# Minibinder against exodeoxyribonuclease VII small subunit

Target, exodeoxyribonuclease VII small subunit (bacterial): MSKNINYTEAIVELEGIVSDIENASIGVDELSEKVKRAAELIKFCRSKLTSTEKEVNSILSNLSTEEKPEENPG
Starting binder, 84 residues: NVKKIKKSVKKLKKQVKKLIKKGGSSKKFIIQTLTIIILLLKALKKQAKIYIKKGKSKEAEKILKEIDEDIEEYKKTGKKIENQ

The predicted pose of the binder on its target:
Amino acid sequence: MSKNINYTEAIVELEGIVSDIENASIGVDELSEKVKRAAELIKFCRSKLTSTEKEVNSILSNLSTEEKPEENPG
Amino acid sequence: NVKKIKKSVKKLKKQVKKLIKKGGSSKKFIIQTLTIIILLLKALKKQAKIYIKKGKSKEAEKILKEIDEDIEEYKKTGKKIENQ
């Protein structure tokens, strides 16, 4: 539940960090801090997806697993 | 300074290693995260170019080359995973 919210917001925050860097002329010190935060967010997301992936795979095995036809990414 | 760029690249490379570790993460997350890391590396590349223009050091040129190599590697990795 709350893990899904944190994952999605972390991805948005990561993209926001990159956007800030592109739109603003920032020094290396500020960029280094943003990269550190990005690395921490990536670590959180990876850890949470590992837990959620096990849970999702169990559900998919049980009930709604057709081959999960991935719709066209478009 | 150049050292901060180098440390940041190292942090990102560490995250890629953990990201693509066998059995660690989903395909979707890996691709999304590689894309973000590539964007961050491009920002670090811009900083390295600033130091090169200022004539600051050959270390900035070395780091720029490393960043370019990492970006290319991670783009290829992402495409391999996407096509699996």

Nothing here has been measured at the bench: the structures are modelled, and each effect is called from how well a structure prediction model rates the interface.

## Along target Val18, Leu31 and Val35

The mutant p.Gly24Leu/p.Phe29Trp/p.Gln47Trp is expected to reduce affinity, so the parent sequence stays. In the parent, binder Gly24 in the loop has no steady target contact. Phe29, on helix 2, lies against target Tyr7, Cys45, Arg46 and Leu49, while the Gln47 side chain hydrogen-bonds to the backbone of target Ile26 and touches Leu31. The mutant gets no trustworthy placement, so its own contacts can't be read. Tryptophan is probably too bulky for at least one of these spots, but the three mutations can't be separated.

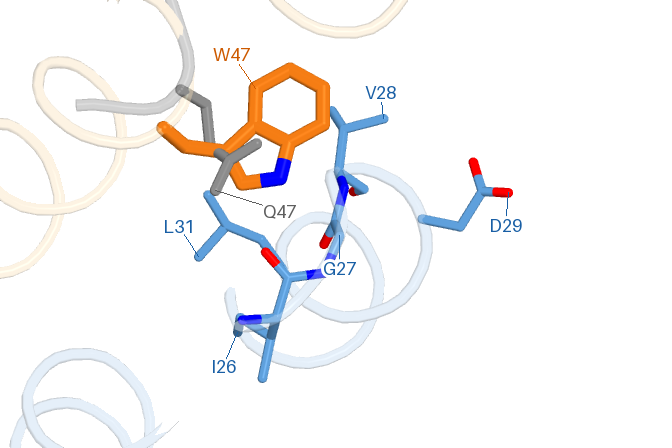
Close-up of p.Gln47Trp laid onto the earlier design's pose, with the old side chain gray, the new one orange and target residues including Ile26, Val28 and Leu31 blue. Here and below, any dashes link polar atoms that lie close in one sampled model; the text goes by what most predictions agree on, which may be fewer bonds.

Next, p.Ser8Leu alone is expected to reduce affinity, and it is not kept. Binder Ser8 sits on helix 1 against target Val35. Leucine ought to like a valine neighbor, yet the model finds no reliable pose for it. One inference is that this version of the interface lacks room for the larger side chain.

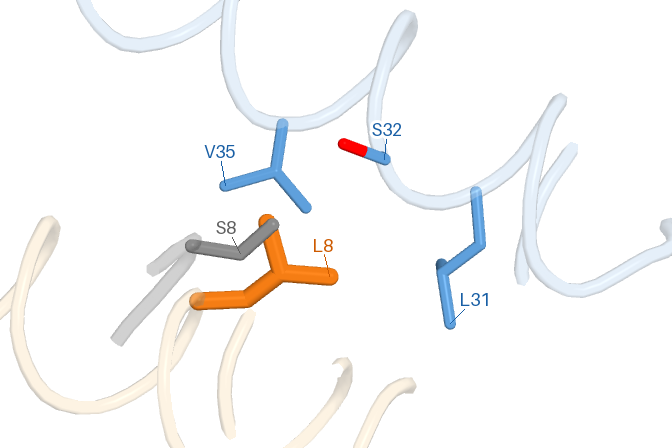
Close-up of p.Ser8Leu near target Leu31, Ser32 and Val35.

Further along helix 1, p.Gln15Leu is also expected to reduce affinity, leaving the parent sequence unchanged. Gln15 rests on target Ala39 and Ile42, and the mutant again has no dependable pose. Target Lys43 and Arg46 lie nearby, so losing a polar side chain here may cost more than the added grease returns.

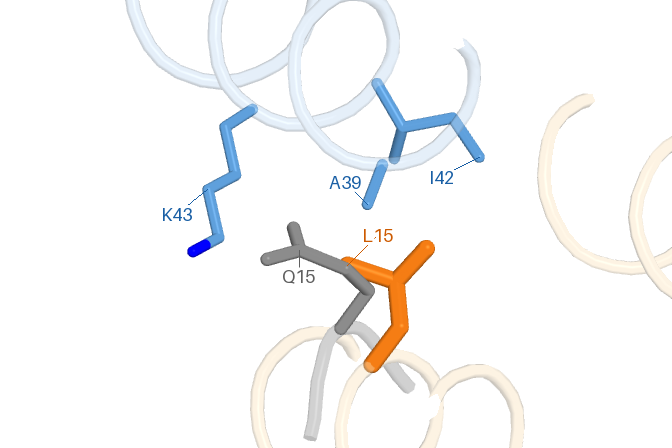
Close-up of p.Gln15Leu near target Ala39, Ile42 and Lys43.

On helix 2, p.Leu39Ser is expected to enhance affinity and becomes part of the parent sequence. Leu39 touches target Val18, and Ser39 still does. The contacts therefore don't account for the gain; a polar residue may simply suit this spot better than a greasy one, with target Glu22 close by.

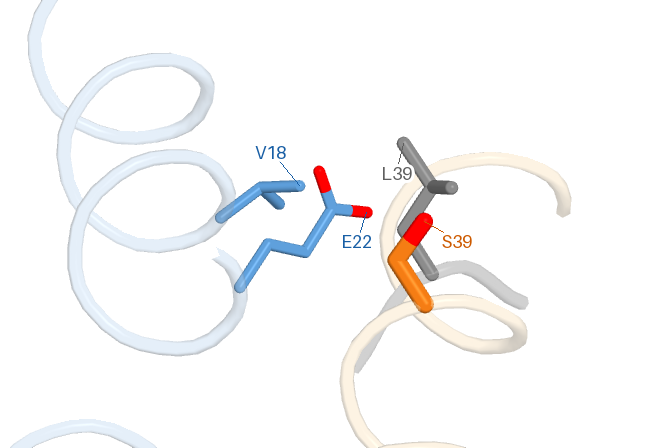
Close-up of p.Leu39Ser near target Val18 and Glu22.

With Ser39 in place, p.Lys18Asp/p.Ser25Trp/p.Ile36Phe is expected to reduce affinity by a large margin, and none of it is carried forward. In the parent, Lys18 lies on target Arg46, Ser25 only grazes that same arginine, and Ile36 covers target Leu14. No believable pose emerges for the mutant. Aspartate at position 18 would have the right charge for Arg46, so the two bulky aromatics are the likelier trouble, though nothing here isolates them.

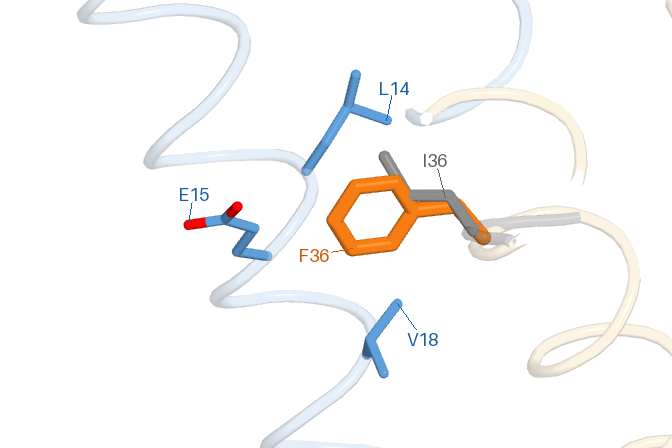
Close-up of p.Ile36Phe laid onto the earlier design's pose, near target Leu14, Glu15 and Val18.

The mutant p.Ile36Phe/p.Leu40Val/p.Gln47Arg is likewise expected to reduce affinity strongly, and the parent sequence stands. Ile36 covers target Leu14; Leu40 has loose contact with target Ile17, Ile21, Val35 and Ala38; Gln47 bonds through its side chain to the backbone of Ile26. The mutant's pose is too uncertain to show what replaces these. Larger, smaller and charged side chains arrive together, so the blame can't be divided.

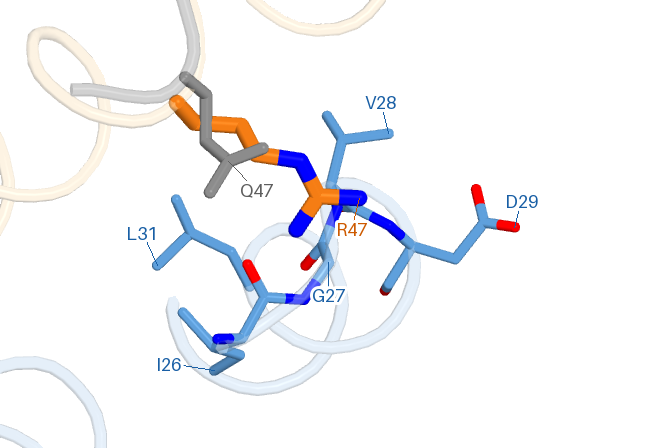
Close-up of p.Gln47Arg laid onto the earlier design's pose, near target Ile26, Val28, Asp29 and Leu31.

The mutant p.Ser8Leu/p.Thr33Leu/p.Ser39Arg is expected to enhance affinity, and all three mutations enter the parent sequence. Leu8 now reaches target Ser32 as well as Val35. Position 33 trades target Ile42 for Cys45, and Arg39 keeps Val18 while adding a salt bridge to target Glu22. The whole pose shifts: Ile36 gains Ile11, but Lys4 no longer touches Asp29. Opposite charges at Arg39 and Glu22 offer a plausible reason. Since p.Ser8Leu fared poorly alone in the original background, its value seems to depend on its surroundings.

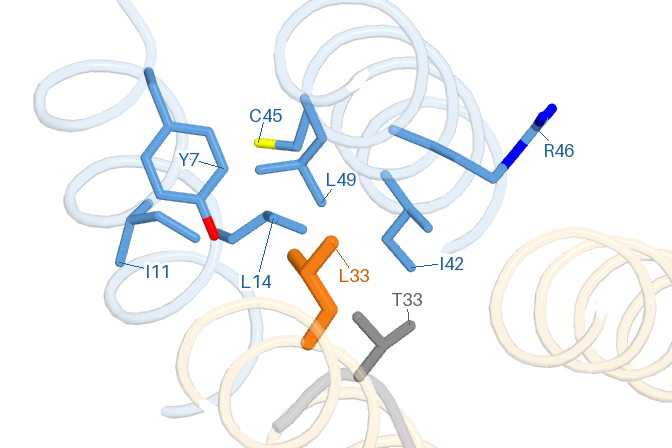
Close-up of p.Thr33Leu near target Tyr7, Ile11, Ile42 and Cys45.

## Around target Lys43 and Arg46

The mutant p.Gln15Glu/p.Lys18Glu/p.Phe29Glu is expected to enhance affinity and becomes the new parent sequence. Gln15 sits on target Ile42 and Lys43; Glu15 keeps both and gains a salt bridge to Arg46. Lys18 had placed a positive charge close to that arginine, whereas Glu18 touches it without the clash of like charges. Position 29 holds on to target Tyr7 and Leu49 despite losing its aromatic ring. Better charge matching is the natural inference, but the three mutations are not separated.

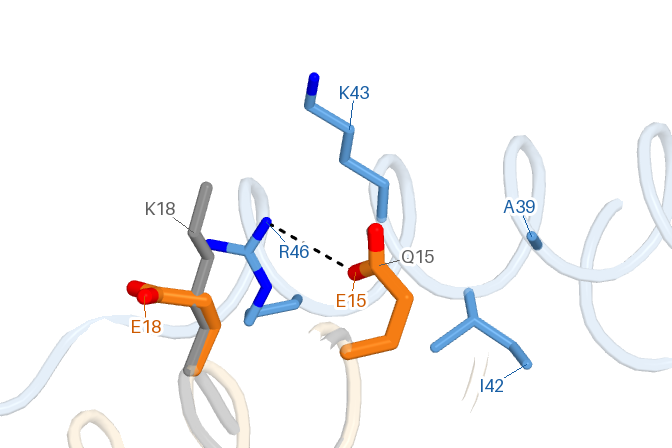
Close-up of p.Gln15Glu and p.Lys18Glu, with the old binder laid onto the new pose, near target Ile42, Lys43 and Arg46.

One mutation then tests the acid itself: p.Glu15Asp is expected to reduce affinity by a large margin, and Glu15 stays. Aspartate carries the same charge on a shorter side chain. It makes only slight contact with target Ala39, Ile42, Lys43 and Arg46, and the salt bridge is gone. Nearby, Leu12 loses Val35 and Lys22 loses Arg46. Charge alone is apparently not enough; the side chain must also be long enough.

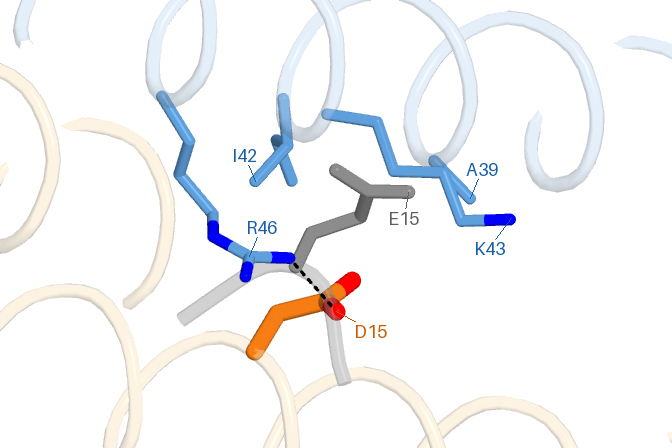
Close-up of p.Glu15Asp near target Ala39, Ile42, Lys43 and Arg46.

The mutant p.Glu15Lys/p.Glu18Lys/p.Thr77Ile is expected to reduce affinity severely, so the parent sequence is retained. Both glutamates touch target Arg46 in the parent, and Glu15 also borders Lys43; Thr77, on helix 3, has no steady target contact. The model cannot place the mutant convincingly. Two lysines facing a basic patch should repel it, which is the simplest reading, although p.Thr77Ile comes along too.

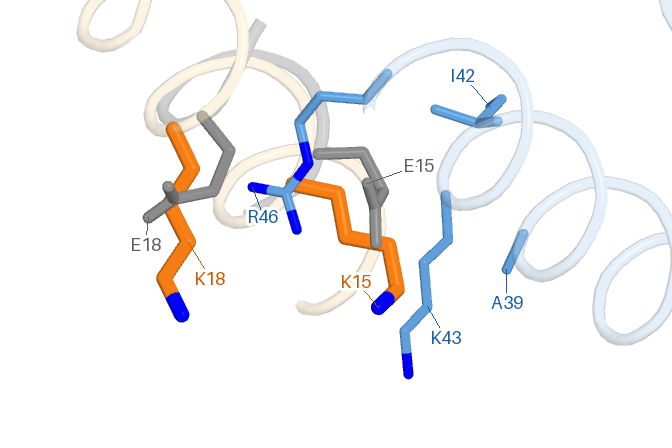
Close-up of p.Glu15Lys and p.Glu18Lys near target Ile42, Lys43 and Arg46.

## The loop end, near target Leu49 and Thr50

In the loop, p.Lys22Leu is expected to leave affinity about the same, and it is not adopted. Lys22 lies on target Arg46. Leu22 keeps that contact and adds Leu49 and Thr50, while neighboring Leu19 lets go of Arg46. Gained and lost contacts may roughly cancel.

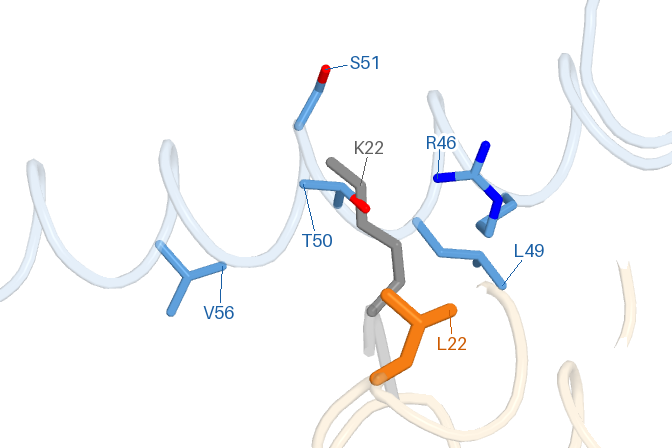
Close-up of p.Lys22Leu near target Arg46, Leu49 and Thr50.

The mutant p.Lys11Phe/p.Glu29Ile/p.Thr77Phe is expected to reduce affinity greatly, and the parent sequence holds. Phe11 still meets target Ala39, Ile29 still meets Tyr7 and Leu49, and Phe77 has no steady contact, just like Thr77. The damage shows elsewhere: Leu8 loses Ser32, Leu12 loses Val35 and Ser26 loses Leu49. New contacts from Asn1 and Ser25 evidently don't compensate. A bulky Phe11 may push helix 1 out of place, but that remains a guess.

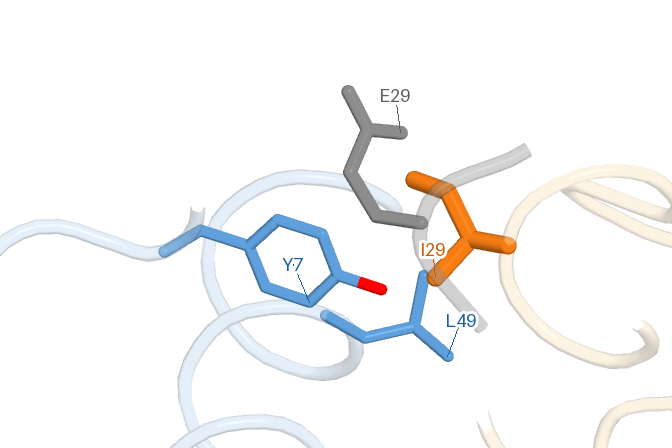
Close-up of p.Glu29Ile near target Tyr7 and Leu49.

The mutant p.Ser26Asn/p.Leu33Ile/p.Gln47Leu is expected to reduce affinity, and none of its mutations is kept. Asn26 stays on target Leu49. Ile33 swaps Ile11 for Tyr7 and Ile42 while keeping Cys45. Leu47 still touches Leu31 and now Ala24, but cannot make the side-chain hydrogen bonds that Gln47 gives to the backbones of Ile21 and Ala24. Glu15 also loses its salt bridge to Arg46, and Tyr51 its bonds to the backbones of Ile26 and Val28. Lost polar contacts probably outweigh the added packing.

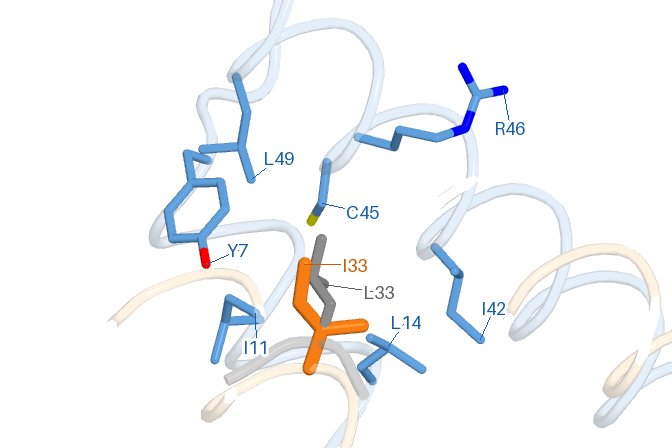
Close-up of p.Leu33Ile near target Tyr7, Ile11, Ile42 and Cys45.

## Binder helix 2, with Glu15 opposite

The mutant p.Glu15Arg/p.Leu40Phe/p.Leu44Gly is expected to reduce affinity by a wide margin, and it is dropped. In the parent, Glu15 pairs with target Arg46, Leu40 covers Val18 and Leu44 covers Leu31. The mutant yields no pose worth reading. Arginine would set like charges against each other, and glycine has no side chain to cover Leu31; either could contribute.

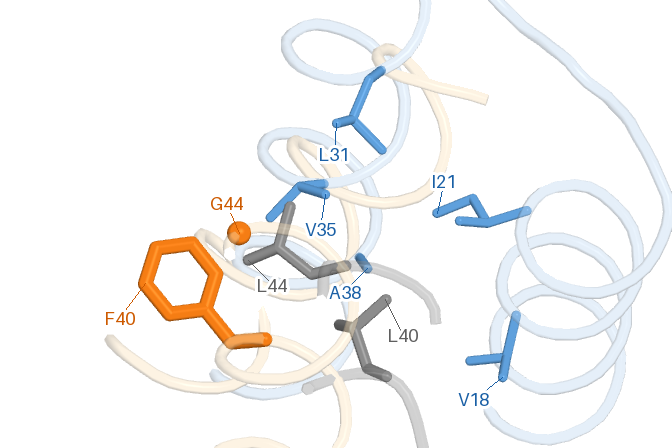
Close-up of p.Leu40Phe and p.Leu44Gly laid onto the earlier design's pose, near target Val18, Leu31 and Val35.

The mutant p.Glu29Asn/p.Leu33Met/p.Gln84Leu is expected to reduce affinity, so the parent sequence remains. Asn29 keeps target Leu49 but loses Tyr7, which fits its shorter side chain. Met33 keeps Ile11 and Cys45 and adds Ile42, while position 84 has no steady contact before or after. Lys22 and Ser26 also lose their contacts with Arg46 and Leu49.

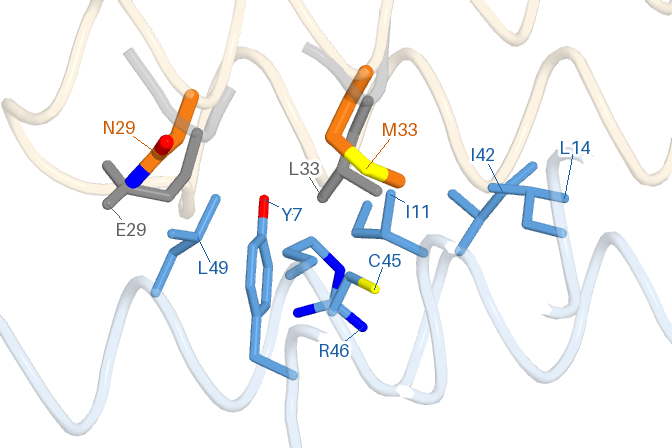
Close-up of p.Leu33Met and p.Glu29Asn near target Tyr7, Ile11, Ile42 and Leu49.

The mutant p.Glu15Gln/p.Arg39His/p.Leu44Phe is expected to reduce affinity, and it goes no further. Gln15 stays on Ile42 and Lys43 and replaces the salt bridge with hydrogen bonds to Arg46 and to the backbone of Lys43. His39 has only faint contact with Val18 and no longer pairs with Glu22. Phe44 gains Val35 beside Leu31. Weaker charge pairing is a reasonable suspect.

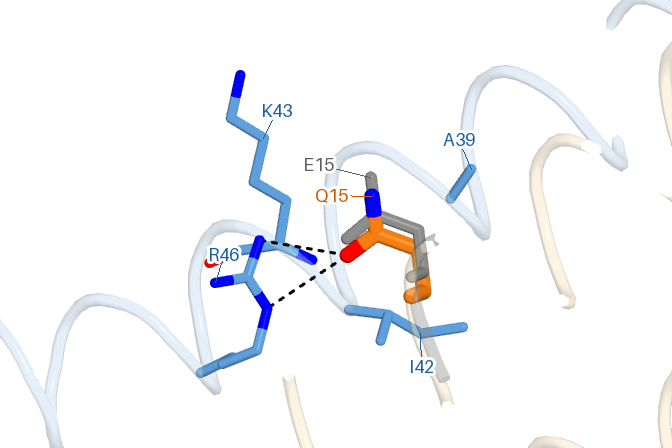
Close-up of p.Glu15Gln near target Ile42, Lys43 and Arg46.

Two of those mutations return in p.Glu15Gln/p.Lys22Val/p.Glu29Gln/p.Arg39His, which is expected to leave affinity about the same; the parent sequence is kept. Gln15 hydrogen-bonds to Arg46, Val22 touches Arg46 and Leu49, Gln29 keeps Tyr7 and Leu49, and His39 stays on Val18 without the salt bridge to Glu22. Greasy contact at position 22 may offset the lost charge pairs, so p.Glu15Gln and p.Arg39His are not necessarily ruinous.

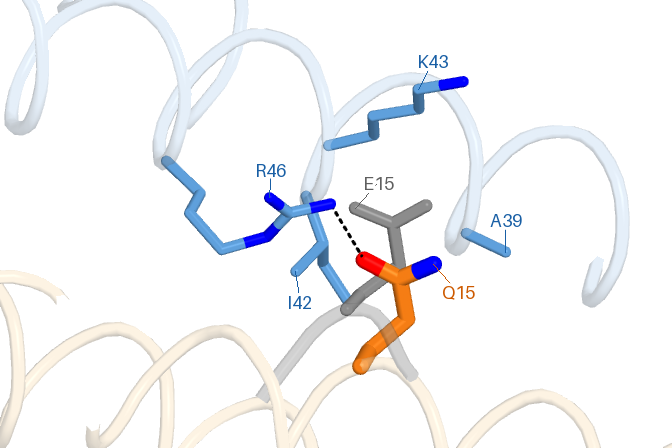
Close-up of p.Glu15Gln, in the mutant that also carries p.Lys22Val, near target Ile42, Lys43 and Arg46.

## Binder helix 1 and the connecting loop

The mutant p.Lys11Leu/p.Lys22Leu/p.Ser25Val/p.Lys49Leu is expected to enhance affinity, and all four mutations are carried forward. Leu11 touches target Lys36 as well as Ala39. Leu22 leaves Arg46 for Leu49, Thr50 and Glu53, and the backbone of neighboring Gly23 gains a hydrogen bond to Glu53. Val25 has a marginal contact with Val56, and Leu49 of the binder has no steady one. Added greasy contact is the likely theme. Because p.Lys22Leu alone changed little, the gain must involve the other mutations, alone or in combination.

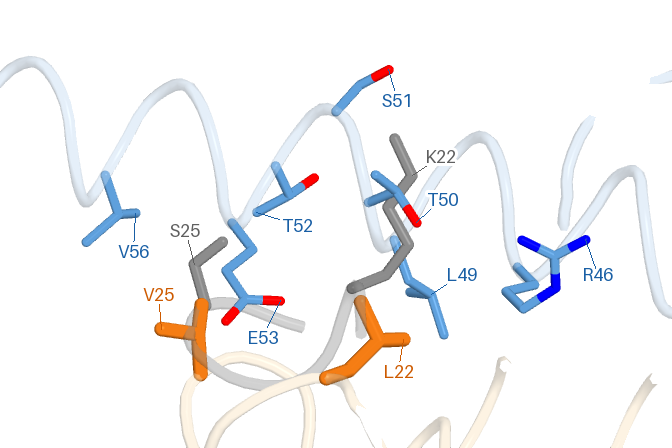
Close-up of p.Lys22Leu and p.Ser25Val near target Leu49, Thr50, Glu53 and Val56.

This last mutant is the best design overall, and its affinity is expected to be far higher than that of the starting binder.

Final binder: NVKKIKKLVKLLKKEVKELIKLGGVSKKEIIQLLTIIIRLLKALKKQALIYIKKGKSKEAEKILKEIDEDIEEYKKTGKKIENQ

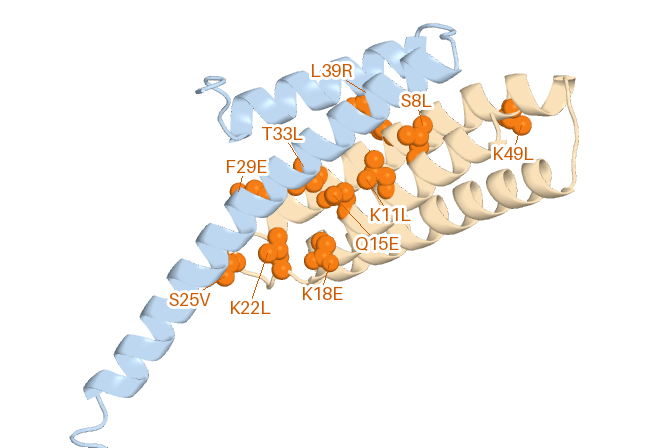
The whole final complex, target pale blue and binder pale orange, with the side chains that differ from the start shown as orange spheres.

## What this target wants from a binder

The predictions favor a greasy core with matched charges around it. On helix 1, Leu8, Leu11 and Leu12 cover target Ser32, Val35, Lys36 and Ala39. Leu8 and Leu11 are supported only as parts of larger changes, and Leu8 alone did poorly in the original background.

Position 15 has the clearest lesson: it wants glutamate, long enough to pair with target Arg46. Aspartate is much worse on its own, glutamine is neutral at best, and lysine and arginine appear only in mutants that fare far worse. Glu18 suits the same basic patch, though it was never tested alone.

On helix 2, position 39 favors a polar side chain over leucine, and arginine can pair with target Glu22. Ile36, Leu40 and Leu44 fill the space over target Ile11, Leu14, Val18, Leu31 and Val35; every mutant that resizes them is expected to lose affinity, always with other mutations present. Gln47 is best left alone, since its side chain bonds to the target's backbone and tryptophan, arginine and leucine all appear in losing mutants.

In the loop, a greasy residue at position 22 is tolerated and may help alongside other changes near target Leu49. The main things to avoid are positive charge facing Lys43 and Arg46, and bulky aromatics forced into spots that smaller side chains already fill.